# Designing a minibinder against a Streptomyces S1 motif protein

This site on an S1 motif domain-containing protein from Streptomyces poses a mixed chemical problem: exposed aromatic rings need cover, while the charged and polar groups around them need partners or water. The starting design was a helical minibinder of 91 residues. All structures were computed, and every effect was inferred by comparing predicted interfaces, not by measurement.

Target sequence: MVNYEWDAVKQEFPFGAEVAGAVERVASFGIFISIEGVRRYGALADVAGMHKRDDDDSVLIWPEVGESITGVVVGHSEHNQQLKLHLT

Starting design: SFSDFKNLTKEDTEKLEKLAIKKVEKLGSRKKFVKIVKKFIEENKEEIEKFGIKALKRLLKNGKVPAEDIVLFIVNFFPPNLIFRFLKLLQ

In silico complex, binder last:
């Protein structure tokens, strides 16, 4: 278990970095992700960053709580110290 | 106001989520909750425009979206000063 400062998290996970984690919570607007090896900070993938059905881009694929995911950093949210991800 | 506070940690964010959800549960009415969110949007229209006002309105219009998810959106996408104003309206 590692307790990073927010600046260190941003350095390890800059824009475009790959992130591994697990789905922590599912909401109507996206998913909350626990970051592998980082306990004090999390990530969020909103609906724009989620997977879509192969046969219909208007239909999102919703993961389950506990499911392993990977994504890329598309932003750092400073006011709540959170990574924004696009799932890969 | 929350404009004078440091950025929120994950722990602080989760505490605000729980506080807001408890306040919503005390309302006991989705109609009252929706009116409060609409008032929040109107009173803070200029400030919240850059924090996903369209997405918030979309969530609010969909009757199948739980009040909890709307709370989670506000707490996770808006800066602390706006979250505090929202919490005051829930009182």
């Amino acid at each position: 278990m590692v307790n990073y400062e927010w600046d260190a998290v941003k350095q390890e996970f800059p824009f475009g970095a790959e992130v591994a984690g697990a789905v922590e919570r599912v909401a109507s607007f996206g998913i909350f992700i626990s970051i592998e090896g980082v306990r004090r900070y999390g990530a969020l993938a909103d609906v724009a960053g989620m997977h879509k059905r192969d046969d219909d881009d208007s239909v999102l694929i919703w993961p389950e709580v506990g499911e392993s995911i990977t994504g890329v950093v598309v932003g750092h949210s400073e006011h709540n110290q959170q990574l924004k991800l696009h799932l890969t | 106001s929350f404009s004078d506070f440091k950025n929120l940690t994950k722990e602080d964010t989760e505490k605000l989520e729980k506080l807001a959800i408890k306040k919503v549960e005390k309302l006991g009415s989705r109609k009252k909750f929706v009116k409060i969110v609409k008032k929040f949007i109107e009173e803070n229209k200029e400030e919240i425009e850059k924090f996903g006002i369209k997405a918030l309105k979309r969530l609010l219009k969909n009757g199948k979206v739980p009040a909890e998810d709307i709370v989670l959106f506000i707490v996770n996408f808006f800066p602390p000063n706006l979250i505090f104003r929202f919490l005051k309206l829930l009182q």

All mutations were in the binder. Each variant was built on and compared with the template, the best design up to that point.

## 1. Positions 5, 55 and 77

The first variant changed phenylalanine 5 to lysine, alanine 55 to arginine and phenylalanine 77 to histidine. Only Phe77 had steady contacts, lying against target Phe29 and Leu44 and hydrogen-bonding through its backbone to His79. The modelled interaction got stronger, and this became the template.

Arg55 formed a salt bridge with target Asp46, a plausible source of the gain, though not isolated. His77 kept its predecessor's contacts except Leu44, Lys5 found no partner, and binder Asn7 lost a hydrogen bond to target Glu78's backbone.

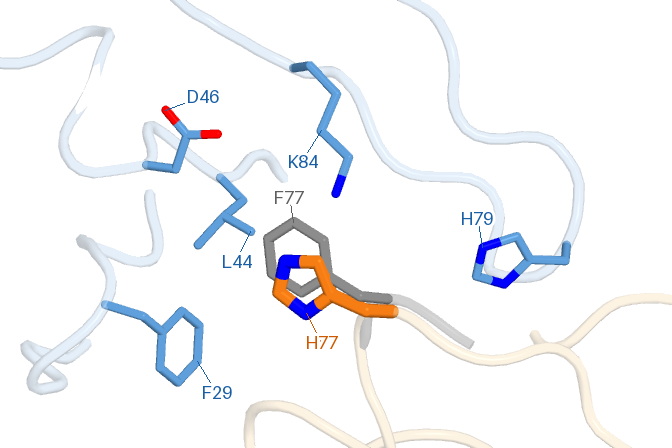
Phenylalanine 77 (gray) to histidine (orange), with target Phe29, Leu44 and His79 (blue). Throughout, dashed lines are the polar contacts of just the one model drawn; the discussion ignores those that don't recur across predictions.

## 2. Positions 10, 17 and 73

The mutations were lysine 10 to valine, glutamate 17 to tyrosine and phenylalanine 73 to leucine. Lys10 had paired with target Glu24 and rested against Arg40 and Tyr41, Glu17 had paired with Arg25, and Phe73 had covered Phe29. Computed binding went down sharply. No reliable pose emerged, perhaps because charge pairing and aromatic packing were removed together.

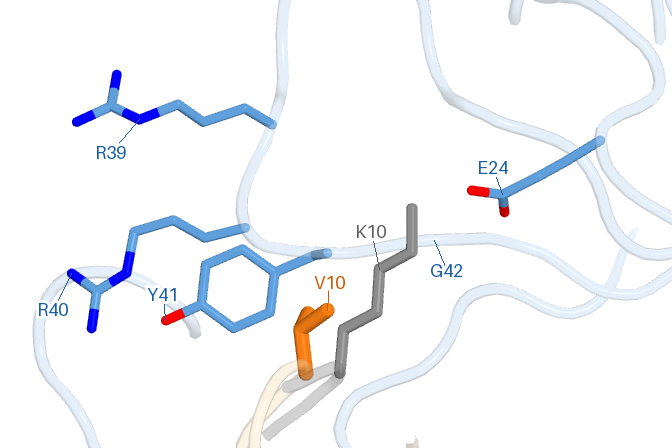
Lysine 10 to valine, overlaid on the template's pose, near target Glu24, Arg40 and Tyr41.

## 3. Positions 10, 17 and 55

This variant changed lysine 10 to tryptophan, glutamate 17 to tryptophan and arginine 55 to asparagine. The old residues had formed salt bridges with target Glu24, Arg25 and Asp46, respectively. Predicted binding was much weaker.

Trp10 lay against target Arg39, Arg40 and Tyr41, Trp17 met Arg25 and Tyr41, and Asn55 had no steady partner. Binder Glu14 and Glu68 picked up salt bridges, but neither these nor the added bulk apparently replaced the original pairs.

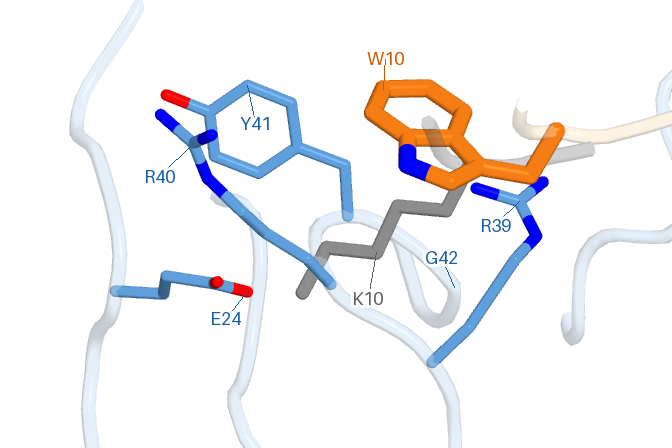
Lysine 10 to tryptophan, with target Glu24, Arg39, Arg40 and Tyr41.

## 4. Positions 7 and 78

Next came asparagine 7 to glutamine and phenylalanine 78 to histidine. Asn7 had touched target Glu78, His79 and Gln81, while Phe78's backbone had bonded to His79. The pair was expected to enhance affinity and was carried forward.

Gln7 hydrogen-bonded to target Gln81 and to both the side chain and backbone of Glu78, probably helped by its longer reach. His78 kept the backbone bond, and either mutation could have contributed.

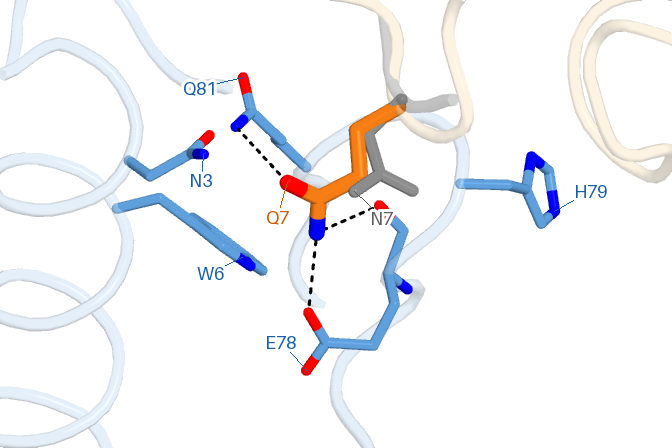
Asparagine 7 to glutamine, with target Glu78, His79 and Gln81.

## 5. Positions 59, 73 and 78

The mutations were leucine 59 to tyrosine, phenylalanine 73 to valine and histidine 78 to tyrosine. Leu59 and Phe73 had flanked target Phe29, and His78's backbone had bonded to His79. The modelled interaction got far weaker.

Tyr59 bonded to the backbone of target Ser28 and Phe29, and Val73 still reached Phe29, but Tyr78 only grazed His79. Binder Val65 and Asp69 lost packing against target Ser28 and Ala27, respectively, suggesting a disturbed fit.

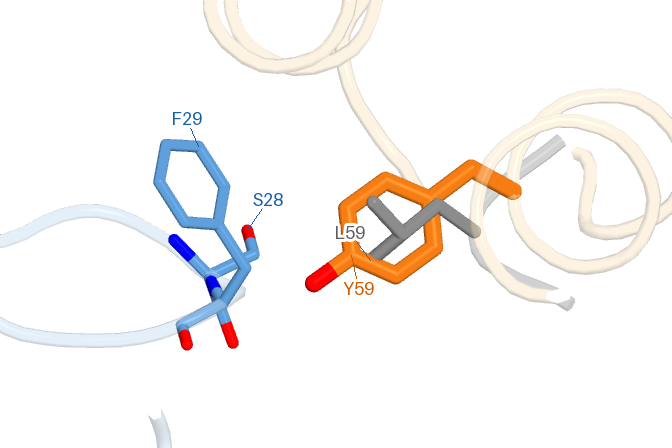
Leucine 59 to tyrosine, with target Ser28 and Phe29.

## 6. Positions 80 and 81

In helix 5, this variant changed proline 80 to valine and asparagine 81 to proline. Pro80 had brushed target His79, and Asn81 had no steady contact. Computed binding went up, making this the template.

Neither new residue added a contact. However, binder Val75 gained a backbone hydrogen bond to target His79, and binder Asn76 now bonded to Asn80 through its side chain instead of its backbone, while binder Gln7 slipped off His79. Moving the proline may have repositioned the neighbouring backbone.

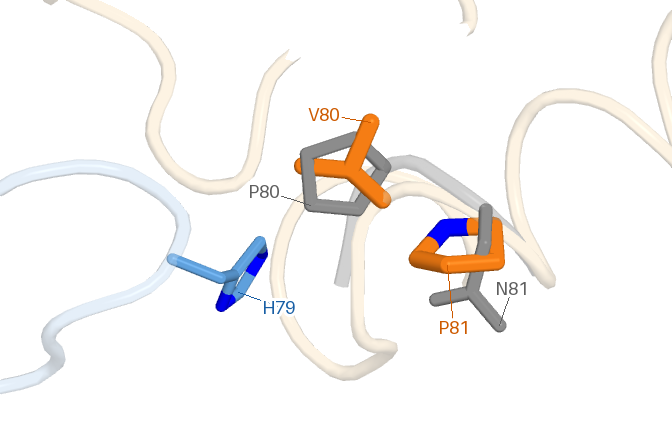
Proline 80 to valine and asparagine 81 to proline, with target His79.

## 7. Positions 7 and 78

Here the changes were glutamine 7 to glutamate and histidine 78 to phenylalanine. Gln7 had hydrogen-bonded to target Glu78 and Gln81, and His78's backbone to His79. The combination was predicted to be deleterious.

Glu7 kept the Gln81 bond but put a negative charge beside target Glu78, making repulsion a likely factor. Phe78 retained the backbone bond.

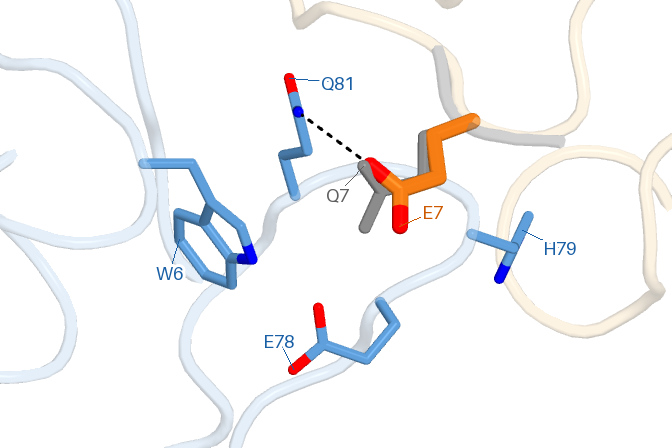
Glutamine 7 to glutamate, with target Glu78, His79 and Gln81.

## 8. Positions 10 and 69

This variant combined lysine 10 to tryptophan with aspartate 69 to histidine. Lys10 had paired with target Glu24, while Asp69 had sat against Ala27 and Ser28, bonding to the serine's side chain and backbone. Predicted binding fell steeply.

His69 preserved those hydrogen bonds but lost packing against Ser28. Trp10 still met target Arg40 and Tyr41 without the salt bridge, a loss that may explain part of the drop.

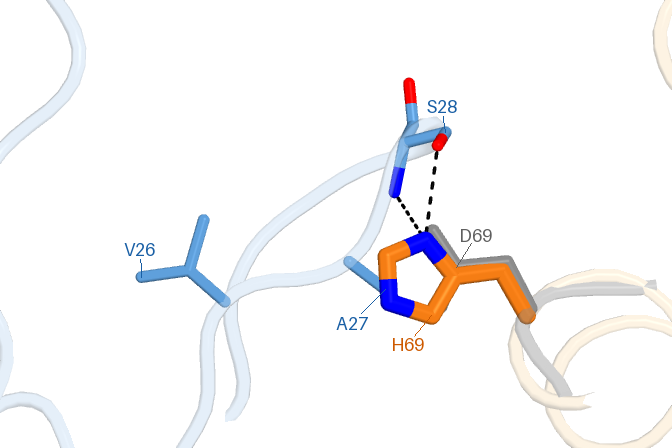
Aspartate 69 to histidine, with target Ala27 and Ser28.

## 9. Positions 2 and 9

The mutations were phenylalanine 2 to leucine and threonine 9 to asparagine. Phe2 had no steady partner, and Thr9 had skimmed target Gln81. They were predicted to be neutral, so the template stayed.

Leu2 remained unengaged and Asn9 made only glancing contacts. A new backbone hydrogen bond between binder Lys10 and target Arg40 brought no evident benefit.

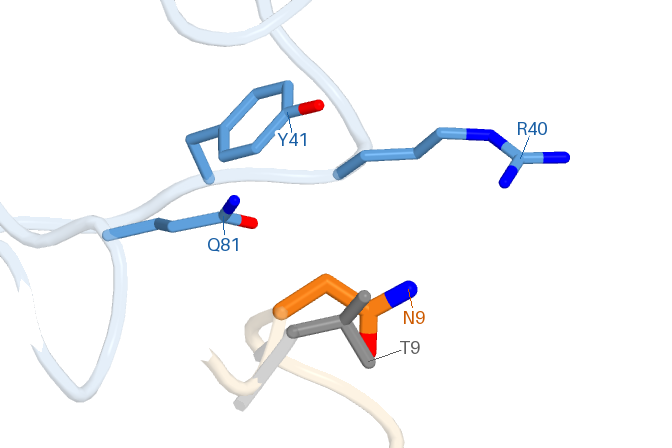
Threonine 9 to asparagine, with target Arg40, Tyr41 and Gln81.

## 10. Positions 72, 75 and 76

Helix 4 received leucine 72 to phenylalanine, valine 75 to serine and asparagine 76 to arginine. Leu72 had covered target Phe29 and Phe32, Val75's backbone had bonded to His79, and Asn76 had touched Phe32 while bonding to Asn80 and Gln82. The set was expected to reduce affinity greatly. The model could not place the binder with confidence, possibly because the larger side chains crowded target Phe32.

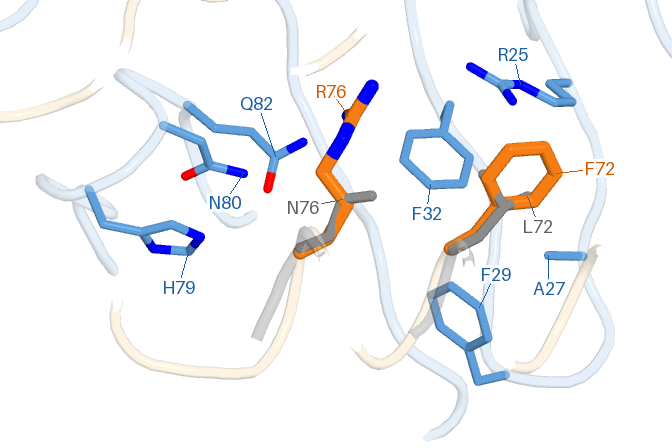
Asparagine 76 to arginine and leucine 72 to phenylalanine, overlaid on the template's pose, near target Phe29, Phe32, Asn80 and Gln82.

## 11. Positions 7, 9 and 78

This variant joined glutamine 7 to glutamate, threonine 9 to asparagine and histidine 78 to phenylalanine. The old residues had bonded to target Glu78 and Gln81, skimmed Gln81, and bonded to His79, respectively. Computed binding dropped a long way.

Glu7 again faced target Glu78's like charge, and Phe78 kept its backbone bond. Only Asn9 distinguished this from variant 7, and its light contacts did not explain the larger loss.

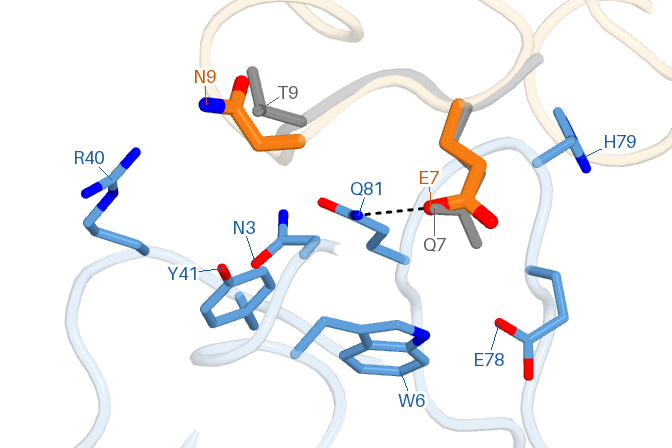
Glutamine 7 to glutamate and threonine 9 to asparagine, with target Arg40, Tyr41, Glu78 and Gln81.

## 12. Positions 5, 72 and 78

The changes were lysine 5 to phenylalanine, leucine 72 to glutamate and histidine 78 to phenylalanine. Lys5 had been unengaged, Leu72 had covered target Phe29 and Phe32, and His78's backbone had bonded to His79. The modelled interaction weakened greatly.

Glu72 gained a salt bridge with target Arg25 but left Phe32, and a carboxylate against Phe29 probably carried a desolvation cost. Contacts at the other mutated positions were unchanged.

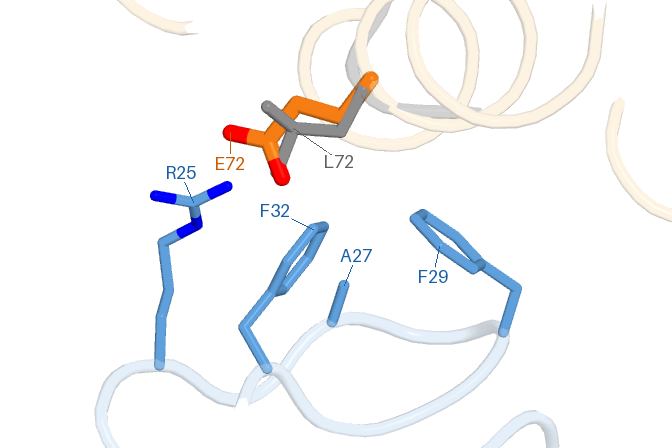
Leucine 72 to glutamate, with target Arg25, Phe29 and Phe32.

## 13. Positions 77 and 79

This variant changed histidine 77 to phenylalanine and proline 79 to phenylalanine. His77 had leaned on target Phe29, and Pro79 had brushed His79. Predicted binding was far weaker, with no dependable pose. Because the starting design had accommodated Phe77, losing the loop-shaping proline was the likelier cause, though this was not tested alone.

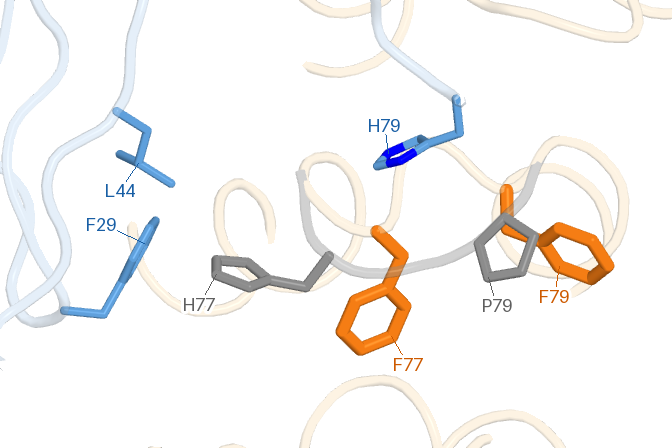
Histidine 77 to phenylalanine and proline 79 to phenylalanine, overlaid on the template's pose, near target Phe29, Leu44 and His79.

## 14. Positions 66 and 73

The mutations were proline 66 to alanine and phenylalanine 73 to tyrosine. Pro66 had grazed target Ser28, and Phe73 had covered Phe29. Computed binding went down.

Tyr73 still met target Phe29, but binder Leu59 no longer did, and Ala66 had no steady contact. The added hydroxyl or a looser loop may have unsettled this nonpolar cluster.

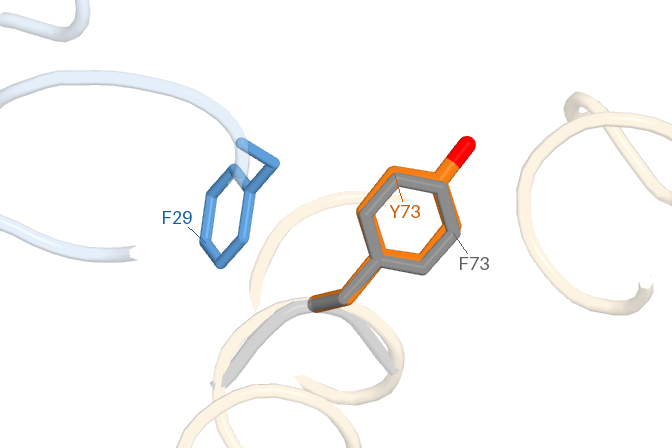
Phenylalanine 73 to tyrosine, with target Phe29.

## 15. Positions 13 and 65

This variant carried threonine 13 to histidine and valine 65 to histidine. Thr13 had lightly touched target Asn80, and Val65 had rested on Ser28. The pair was predicted to be strongly deleterious. The binder's placement became uncertain, perhaps because one or both rings lacked room.

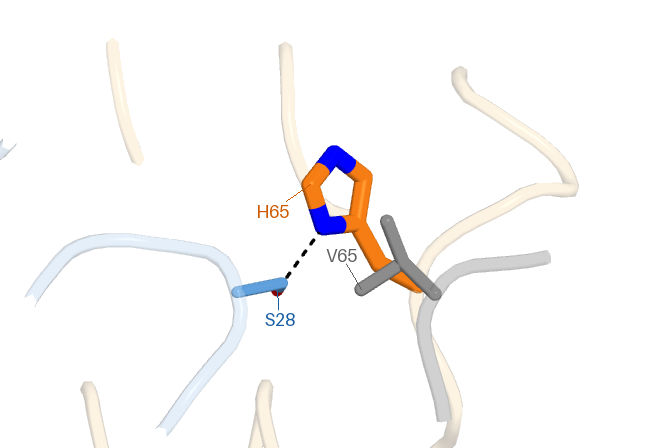
Valine 65 to histidine, with target Ser28.

## 16. Positions 8 and 77

The changes were leucine 8 to phenylalanine and histidine 77 to valine. Leu8 had bonded backbone to backbone with target His79, and His77 had leaned on Phe29. The modelled interaction got much weaker.

Phe8 kept its bond, but Val77 did not reach target Phe29. Binder Val75 and Asn76 also lost their bonds to target His79 and Asn80, suggesting that the end of helix 4 had shifted.

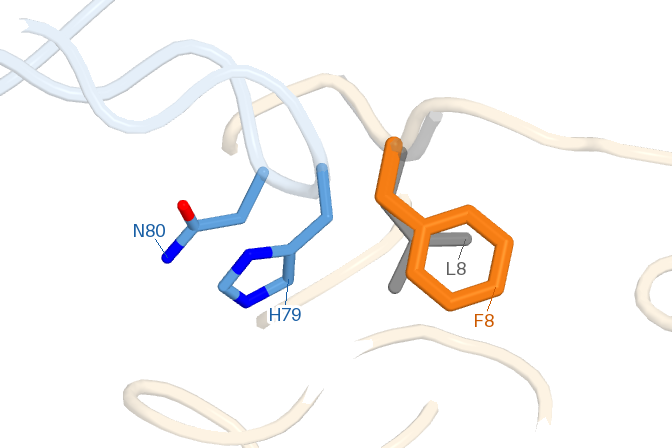
Leucine 8 to phenylalanine, with target His79 and Asn80.

## 17. Positions 7 and 63

Here the mutations were glutamine 7 to asparagine and glycine 63 to proline. Gln7 had bonded to target Glu78 and Gln81, while Gly63 had no steady partner. Predicted binding was essentially unchanged, and the template was retained.

Asn7 made only fleeting contacts, and Pro63 found no partner. Unless the proline compensated, Gln7's hydrogen bonds mattered less than variant 4 had suggested.

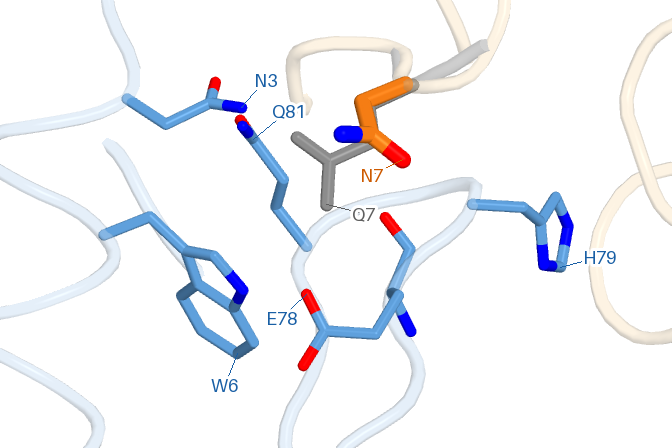
Glutamine 7 to asparagine, with target Glu78, His79 and Gln81.

## 18. Positions 8 and 69

This variant changed leucine 8 to glutamate and aspartate 69 to glutamate. Leu8's backbone had bonded to target His79, and Asp69 had bonded to Ser28 beside Ala27. A large reduction in affinity was predicted, and no convincing pose remained. The longer acid may have overshot Ser28, or a charge at position 8 may have disrupted local packing.

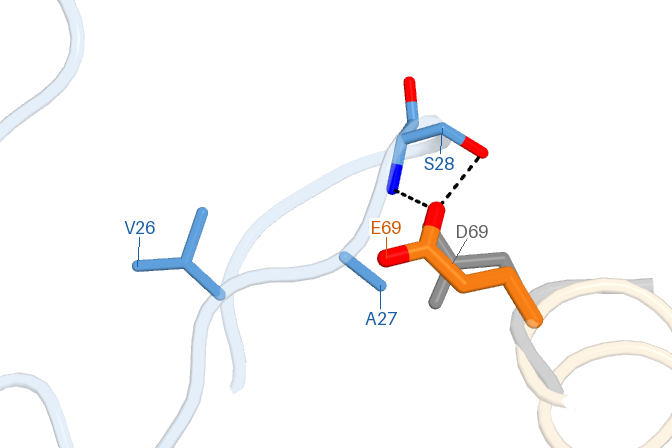
Aspartate 69 to glutamate, with target Ala27 and Ser28.

## What the predictions favor

The best design was variant 6, which also carried the mutations of variants 1 and 4. Its interface was modelled with confidence, and its predicted binding was far stronger than the starting design's.

Final design: SFSDKKQLTKEDTEKLEKLAIKKVEKLGSRKKFVKIVKKFIEENKEEIEKFGIKRLKRLLKNGKVPAEDIVLFIVNHHPVPLIFRFLKLLQ

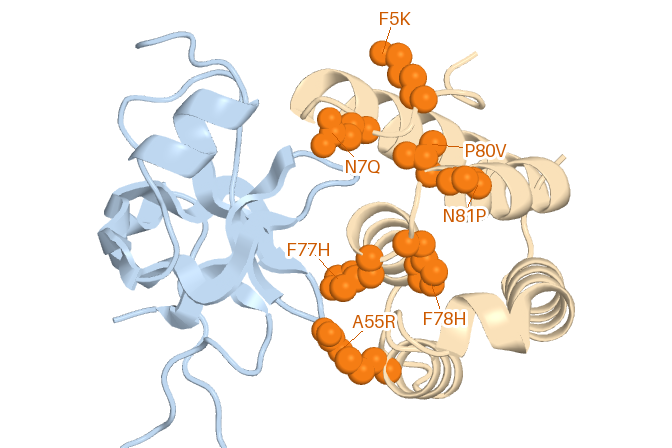
The final complex, with the target pale blue, the binder pale orange and the side chains changed from the start as orange spheres.

Because mutations came in groups, individual preferences remained inferences. The predictions favored nonpolar cover for target Phe29 and Phe32 from binder Leu59, Leu72 and Phe73, with a ring at position 77. Target Ser28 suited the compact binder residues Val65 and Asp69. Binder Lys10, Glu17 and Arg55 supplied opposite charges for target Glu24, Arg25 and Asp46.

Target His79 was held by the backbone of binder Leu8, Val75 and His78, apparently supported by Pro79 and the Val80–Pro81 pair. Neutral amides suited the adjacent polar surface, with binder Asn76 at target Asn80 and Gln82, and glutamine or asparagine at position 7.

The predictions argued against an acid beside target Glu78, a charge in place of binder Leu72, bulk at binder positions 65, 69 and 76, and trading the established salt bridges for hydrophobic contact.